# Side-chain substitutions in a nanobody directed at a Streptomyces NIPSNAP family protein

The target is a NIPSNAP family containing protein from Streptomyces.

Target sequence: MITCVVEYTIDAAKIDAFERFAERWMTLVEEHGGTHHGYFLPAEGASDKALALFSFPSLAAYERYRELFGRHPDFVAADRIRDDSGCVLRYERTFMRPLLPRRD

Starting nanobody, numbered sequentially along the chain: EVQLQASGGGLVQPGGSLRLSCAASGIIFSAMEFSWYRQAPGKQREVVATITSSSSAAYQDSVEGRFTISRDMAKNTVYLQMNSLKPEDTAVYFCNAFDESRRGGNYWGQGTQVTVSS

The predicted pose of the binder on its target:
């Protein structure tokens, strides 16, 4: 299992568009083999930083999800929200090994 | 024009090592996610290793601990160091560059043959 950690630098004036993008993307991850742990938005401190965490069971599952980018209509529609608004200024993606609460 | 030139394949005995190289041009190297895939005869192509634009790496379980993906920003080159090679690692290896912005591209290089046999 691998976790994707995405750190965003956002345009704070466009937070509503970023929220719409994030809501769409959480659904897309869940529909296409991942588990989304949520988006974390500015509250105190920096007004332009957000974080998203989601996991896949393997690198192969991540790569199958990645292949839909720019091709699947729902992914294209979500990207259009980001691109038309300019709500995301920069992002970085990091792979991490998850240590999650047990659900025995 | 985007070009990905893979090289470094060859014949090696079990337990040996090889380093694959993928020289990239026509892209913004620092913005790309790079992967190595492999395909054995009669099998589906499978991802082996991926490195993000932030230099974070992930591996297929069967190669973790034996293979290391890396990149050299000065040379615009991605590497796959393959140690402790096994006959099941025999395949054509392909490099892939993916635009993390999701607007531009998913680019493939030609393959390089890796053969592990006695």
């Amino acid at each position: 299992m691998i976790t994707c950690v995405v750190e965003y630098t956002i345009d704070a004036a466009k937070i509503d568009a970023f929220e719409r993008f994030a809501e769409r993307w959480m659904t897309l991850v869940e529909e296409h083999g991942g588990t989304h742990h949520g988006y974390f938005l500015p509250a105190e401190g920096a007004s332009d930083k957000a974080l998203a965490l989601f996991s896949f069971p393997s690198l192969a599952a991540y790569e199958r999800y990645r292949e839909l980018f720019g091709r699947h209509p729902d992914f294209v529609a979500a990207d259009r929200i980001r691109d038309d608004s300019g709500c995301v200024l920069r992002y970085e993606r990091t792979f991490m090994r998850p240590l999650l609460p047990r659900r025995d | 024009e985007v070009q990905l030139q893979a090289s470094g394949g060859g014949l090696v005995q079990p337990g040996g090592s090889l380093r694959l190289s993928c020289a990239a041009s026509g892209i913004i190297f620092s913005a790309m996610e790079f992967s190595w895939y492999r395909q054995a005869p009669g099998k589906q192509r499978e991802v082996v290793a991926t490195i993000t634009s932030s230099s974070s790496a992930a591996y297929q379980d069967s190669v973790e601990g034996r293979f290391t993906i890396s990149r050299d920003m000065a040379k615009n080159t991605v590497y796959l160091q393959m140690n402790s090679l096994k006959p099941e690692d025999t395949a054509v290896y392909f490099c892939n560059a993916f635009d993390e912005s999701r607007r531009g591209g998913n680019y493939w290089g030609q393959g390089t043959q890796v053969t592990v046999s006695s």

All structures and outcomes described here are computational predictions, not measurements.

## 1. Positions 33 and 103

Combining p.Glu33Tyr in CDR1 with p.Arg103Lys in CDR3 yields a binder predicted to grip the target far less firmly than the starting design. Originally, Glu33 hydrogen-bonds to and packs against target Tyr62 and forms salt bridges with target Arg66 and Arg93, while Arg103 pairs with target Asp83. The variant cannot be placed reliably. Tyrosine lacks the charge that complements the target's arginines, a plausible but unisolated cause.

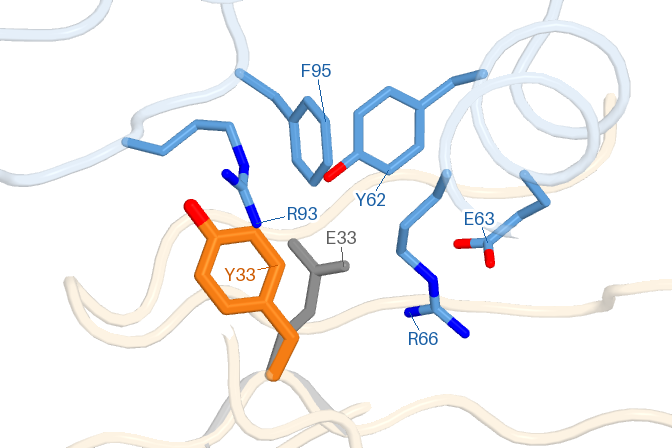
The p.Glu33Tyr variant, overlaid on the earlier pose near target Tyr62, Arg66 and Arg93, with the old side chain gray, the new one orange and target residues blue. These views use one predicted model apiece and draw its polar contacts as dashes; the text follows the consensus of the predictions, so the two can differ.

## 2. Positions 33 and 52

With p.Glu33Gln and the CDR2 substitution p.Thr52His, predicted binding deteriorates sharply. Gln33 hydrogen-bonds to target Glu63 but forms no salt bridges. His52 packs against target Tyr62, Arg93, Thr94 and Phe95, yet loses threonine's hydrogen bond to the Arg93 backbone. Broader packing apparently fails to offset the polar losses.

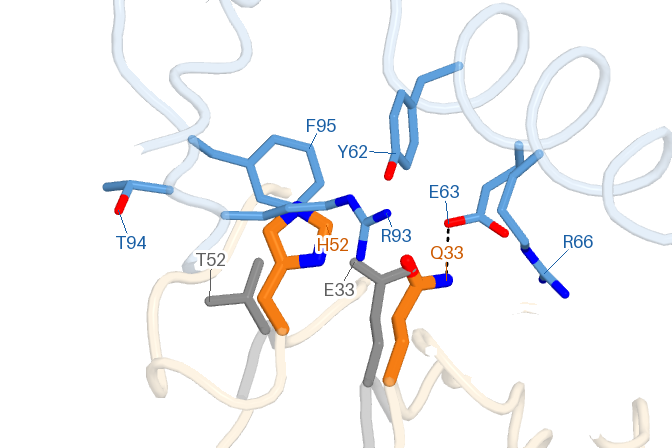
Substitutions p.Glu33Gln and p.Thr52His near target Tyr62, Glu63, Arg93 and Phe95.

## 3. Positions 56 and 101

In silico, affinity improves with p.Ser56Thr in CDR2 and p.Ser101Met in CDR3. Thr56 keeps serine's packing on target Thr94 and its hydrogen bond to the Phe95 backbone, and adds packing against Phe95. Met101 exchanges backbone hydrogen bonds to target Arg82 and Tyr91 for packing against both and Val88. Either added nonpolar surface could contribute, and the pair is carried forward as the working design.

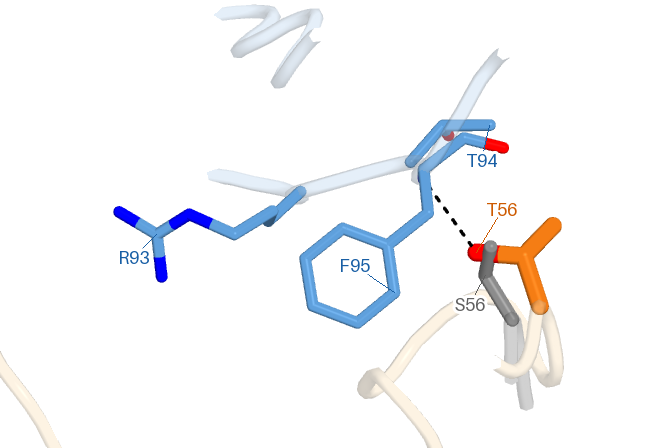
Substitution p.Ser56Thr beside target Arg93, Thr94 and Phe95.

## 4. Positions 54 and 96

Introducing p.Ser54Arg in CDR2 and p.Asn96Gly in CDR3 gives a much looser modelled grip than the working design. Arg54 gains a salt bridge to target Glu92 but gives up serine's hydrogen bonds to Thr94 and the Arg93 backbone. Gly96 loses asparagine's hydrogen bond to target Arg66. The new charge pair seems insufficient compensation for these changes.

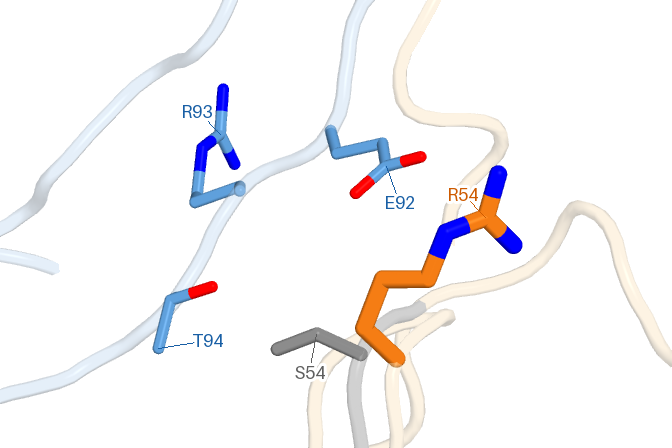
Substitution p.Ser54Arg beside target Glu92, Arg93 and Thr94.

## 5. Position 101

With p.Met101Lys alone, computed binding deteriorates. Methionine lies against target Arg82, Val88 and Tyr91, whereas lysine only grazes Tyr91. The side chains are similar in length, so the likely difficulty is a positive charge on a partly nonpolar patch bordered by arginine.

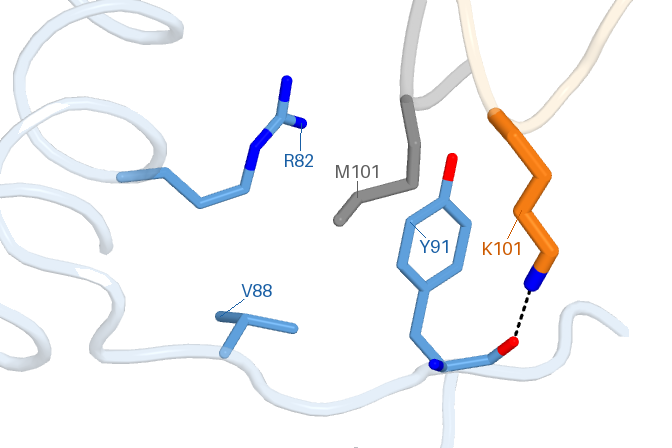
Substitution p.Met101Lys near target Arg82, Val88 and Tyr91.

## 6. Positions 33 and 100

Predicted affinity falls steeply for p.Glu33Arg together with p.Glu100Ala in CDR3. In the working design, both glutamates form salt bridges with target Arg93, and Glu100 also packs against target Phe69 and Tyr91. No credible binding arrangement emerges for the variant. Removing one acid and reversing the other's charge probably leaves Arg93 facing repulsion instead of attraction.

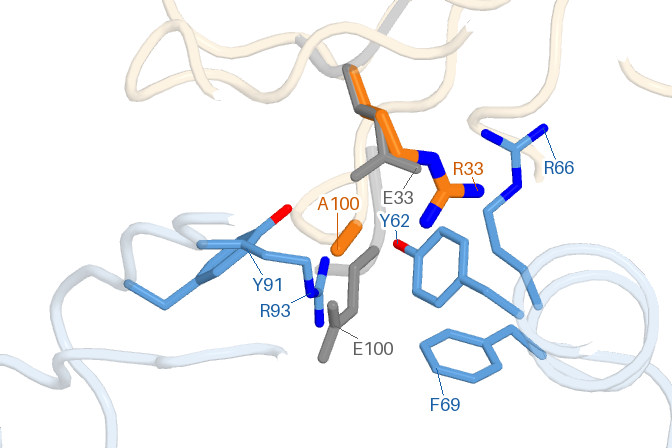
The p.Glu33Arg and p.Glu100Ala variant, overlaid on the earlier pose near target Arg66, Tyr91 and Arg93.

## 7. Positions 99 and 101

The CDR3 pair p.Asp99Glu and p.Met101Val yields a binder expected to hold the target less firmly. Asp99 only brushes target Tyr91, and Glu99 makes no persistent contact. Val101 still packs against target Tyr91 but no longer against Arg82 or Val88. Valine may be too short to span this patch, although its effect is not isolated.

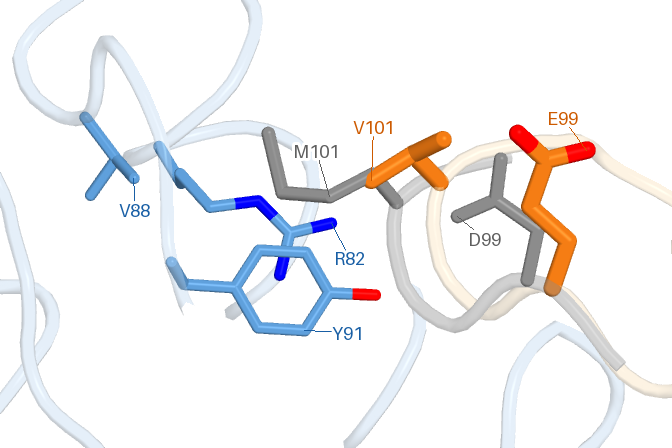
Substitutions p.Asp99Glu and p.Met101Val near target Arg82, Val88 and Tyr91.

## 8. Positions 98 and 103

With p.Phe98Leu and p.Arg103Ser, both in CDR3, modelled binding deteriorates severely. Phe98 rests against target Arg66 and Phe69, while Arg103 now lies near the like-charged target Arg80. The variant's position on the target is uncertain. Since serine should relieve that repulsion, loss of the aromatic ring is the more plausible cause, though unproven.

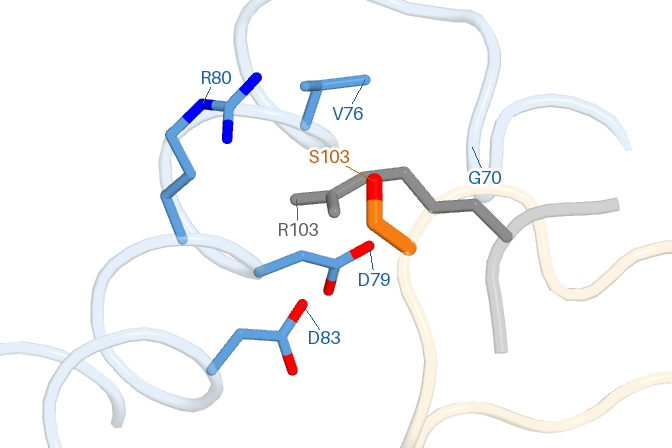
Substitution p.Arg103Ser near target Asp79, Arg80 and Asp83.

## 9. Positions 33 and 50

In silico, affinity declines steeply with p.Glu33Lys and the CDR2 substitution p.Thr50Ser, and no dependable complex results. Lysine would bring a positive charge to the site where glutamate pairs with target Arg66 and Arg93. Serine also shortens a side chain that packs against target Leu59 and Phe95, so both changes may contribute.

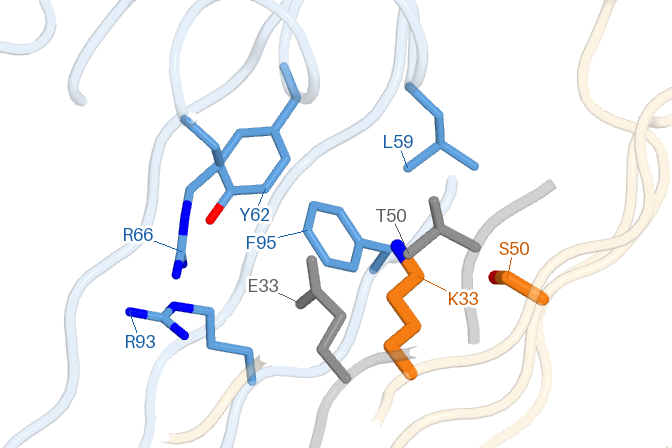
Substitutions p.Glu33Lys and p.Thr50Ser near target Leu59, Arg66, Arg93 and Phe95.

## 10. Position 58

The CDR2 substitution p.Ala58Gly yields a binder predicted to grip about as firmly as the working design. Alanine packs against target Ile2 and Phe95, while glycine makes only glancing contact with Leu59 and Phe95. The methyl group appears to contribute little, and Ala58 is retained.

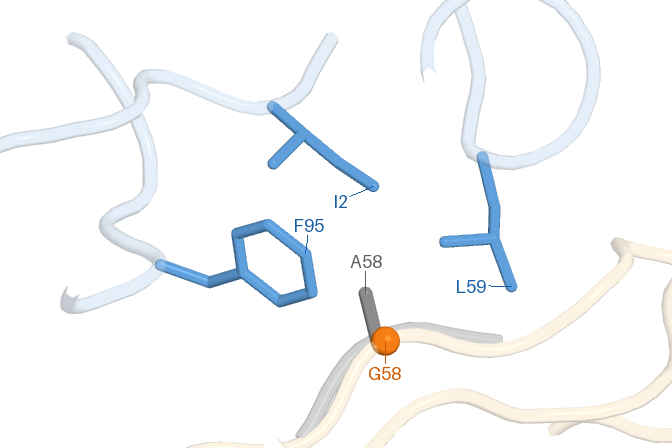
Substitution p.Ala58Gly near target Ile2, Leu59 and Phe95.

## 11. Position 99

With p.Asp99Tyr, predicted binding improves. Tyrosine packs against target Tyr91, which aspartate scarcely reaches, suggesting that an aromatic ring suits this exposed strand residue better than an acid. Nearby, binder Glu100 gains a salt bridge to target Arg82, and the backbone of binder Arg102 hydrogen-bonds to target Asp83. Tyr99 joins the working design.

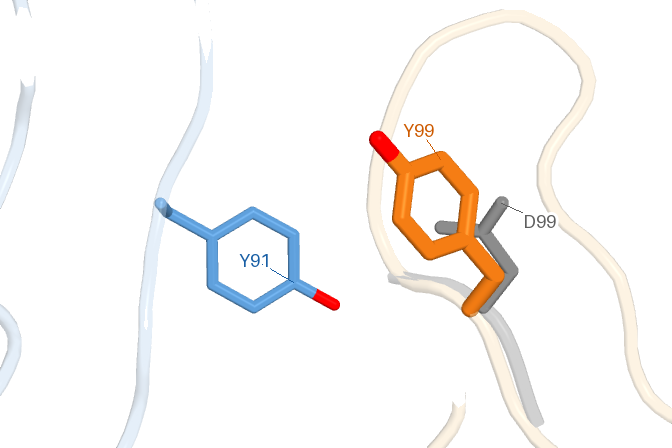
Substitution p.Asp99Tyr beside target Tyr91.

## 12. Positions 53 and 102

Computed affinity rises again with p.Ser53Gln in CDR2 and p.Arg102Asn in CDR3. Ser53 makes only marginal contact with target Glu92 and Arg93. The longer glutamine packs against target Tyr91 and Glu92 and hydrogen-bonds to Tyr91 and the Arg93 backbone. Asn102 keeps the same backbone hydrogen bond to target Asp83 as arginine. The contacts point toward Gln53, but removing a positive charge may also help. Both are carried forward.

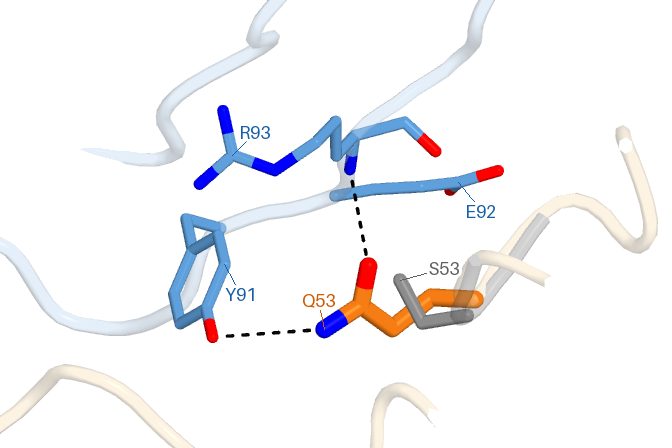
Substitution p.Ser53Gln beside target Tyr91, Glu92 and Arg93.

## 13. Position 54

Introducing p.Ser54Gly leaves the modelled grip essentially unchanged. Glycine loses serine's packing against target Glu92 and Thr94 and its hydrogen bond to Thr94, but bonds to Arg93 backbone to backbone. Keeping a bond to the strand's main chain, which Arg54 did not, may be sufficient. Ser54 stays in the working design.

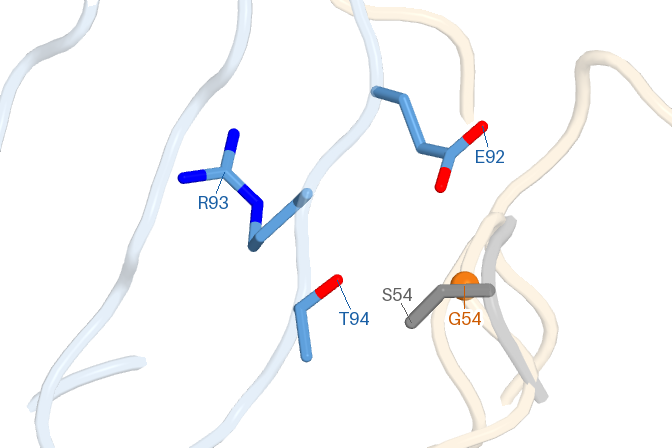
Substitution p.Ser54Gly beside target Glu92, Arg93 and Thr94.

## 14. Positions 50 and 100

With p.Thr50Gln and p.Glu100Gly, predicted binding deteriorates. Gln50 preserves packing against target Leu59 and Phe95 and adds hydrogen bonds to Glu63 and Arg93. Gly100 keeps a backbone hydrogen bond to target Tyr91 but loses the salt bridges to Arg82 and Arg93 and the packing against Phe69 and Tyr91. Binder Glu33 also leaves target Tyr62. These losses seem to outweigh the new hydrogen bonds.

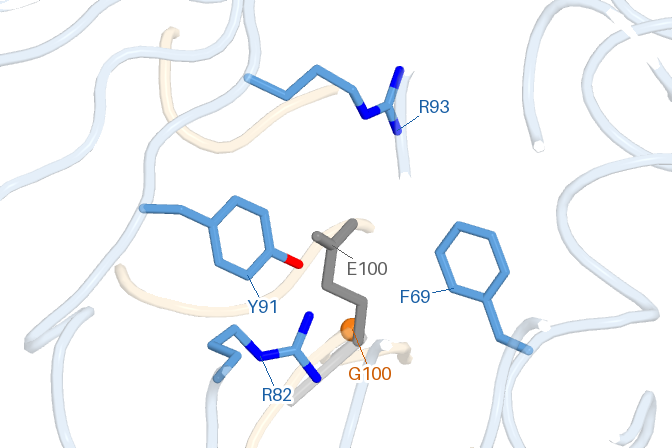
Substitution p.Glu100Gly near target Phe69, Arg82, Tyr91 and Arg93.

## 15. Positions 33 and 102

In silico, affinity drops far below that of the working design with p.Glu33Met and p.Asn102Arg. Met33 packs against target Tyr62 and Arg66 but lacks glutamate's hydrogen bond and salt bridges. Arg102 has no stable contact, losing the backbone bond to target Asp83. Earlier working designs accommodated Arg102, so the missing carboxylate is the likelier cause.

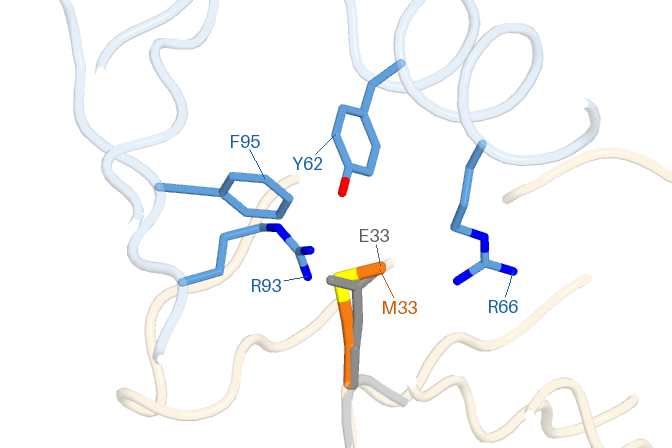
Substitution p.Glu33Met near target Tyr62, Arg66 and Arg93.

## 16. Positions 56 and 102

Pairing p.Thr56Tyr with p.Asn102Lys yields a binder expected to grip much less firmly. Tyr56 still packs against target Thr94 and Phe95 but loses the hydrogen bond to the Phe95 backbone, and binder Ser54 loses its bond to the target Arg93 backbone. Lys102 preserves the backbone bond to target Asp83. The bulky ring may displace CDR2 from the strand, although lysine's charge cannot be excluded.

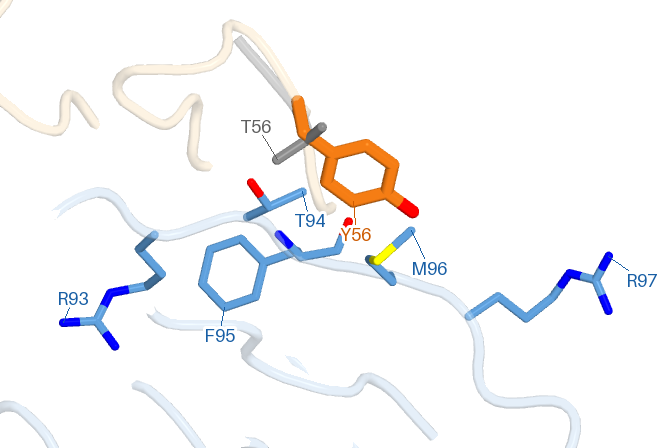
Substitution p.Thr56Tyr beside target Thr94, Phe95 and Met96.

## 17. Position 35

With p.Ser35Gly in CDR1, computed binding deteriorates sharply. Serine is only in slight contact with target Arg66 and glycine has no lasting contact, so direct interactions do not explain the size of the effect. However, binder Glu33 shifts toward target Tyr91 and Arg93, losing its contacts with Tyr62 and its salt bridge to Arg66. Ser35 may therefore help position Glu33.

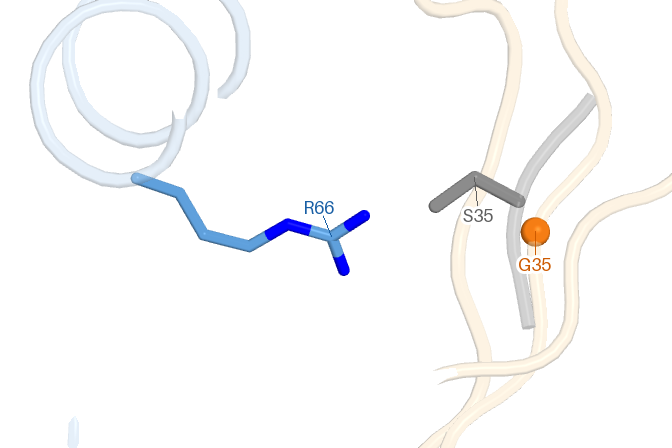
Substitution p.Ser35Gly near target Arg66.

## 18. Position 56

Predicted affinity for the reversion p.Thr56Ser is on par with the working design. Both side chains pack against target Thr94 and Phe95 and hydrogen-bond to the Phe95 backbone. Threonine's extra methyl group seems dispensable here, which suggests that Met101 supplied most of the gain in trial 3. Thr56 is retained.

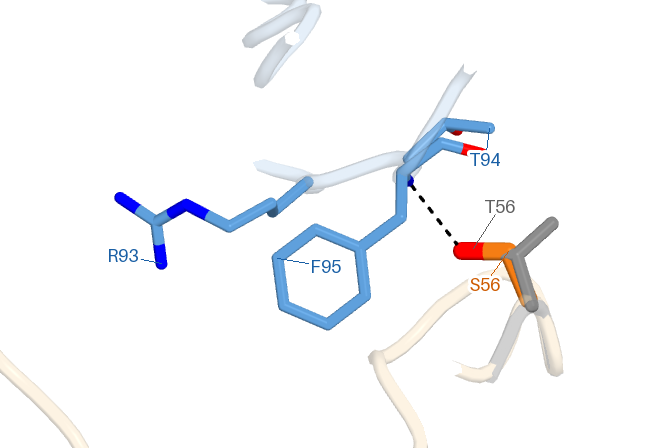
Substitution p.Thr56Ser beside target Arg93, Thr94 and Phe95.

## What the predictions favor

The best design overall comes from trial 12 and carries p.Ser53Gln, p.Ser56Thr, p.Asp99Tyr, p.Ser101Met and p.Arg102Asn. Its interface is modelled with confidence, and its predicted binding is far stronger than that of the starting nanobody.

Final sequence: EVQLQASGGGLVQPGGSLRLSCAASGIIFSAMEFSWYRQAPGKQREVVATITQSSTAAYQDSVEGRFTISRDMAKNTVYLQMNSLKPEDTAVYFCNAFYEMNRGGNYWGQGTQVTVSS

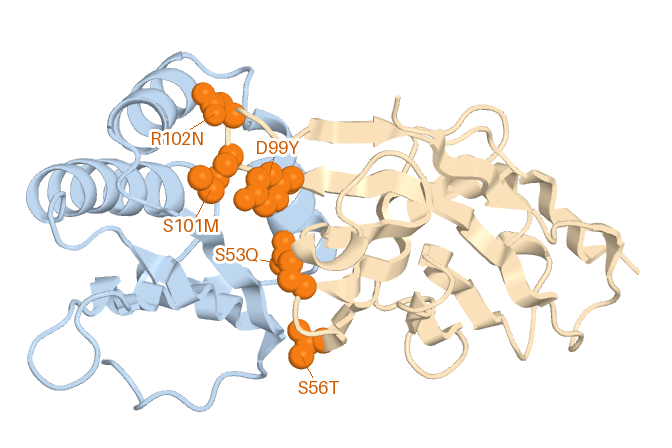
The final complex, with the target pale blue, the binder pale orange and side chains that differ from the start shown as orange spheres.

The predictions favor acidic side chains facing the target's arginines: binder Glu33 between Arg66 and Arg93, and Glu100 between Arg82 and Arg93. Every variant that replaces either glutamate fares worse, although each carries a second substitution. Ser35 is worth keeping, apparently as support for Glu33.

Along the target strand from Tyr91 to Phe95, the models favor hydrogen bonds from CDR2 to the main chain. These come from binder Thr52, Gln53, a serine or glycine at 54, and a serine or threonine at 56. Around target Tyr91, they favor an aromatic ring at binder position 99 and a long, uncharged side chain such as methionine at 101.

The target helix bearing Leu59, Glu63 and Arg66 is met by binder Thr50, Asn96 and Phe98, together with framework residues Tyr37 and Val47, which are never varied. Binder position 58 tolerates glycine, and position 102 contacts the target through its backbone.

On this evidence, a design should avoid losing the negative charge at binder position 33 or 100, placing lysine at 101, or putting glycine at 35. More tentatively, it should keep the aromatic ring at 98 and avoid bulky side chains at 52, 54 and 56, where they cost hydrogen bonds to the target's backbone.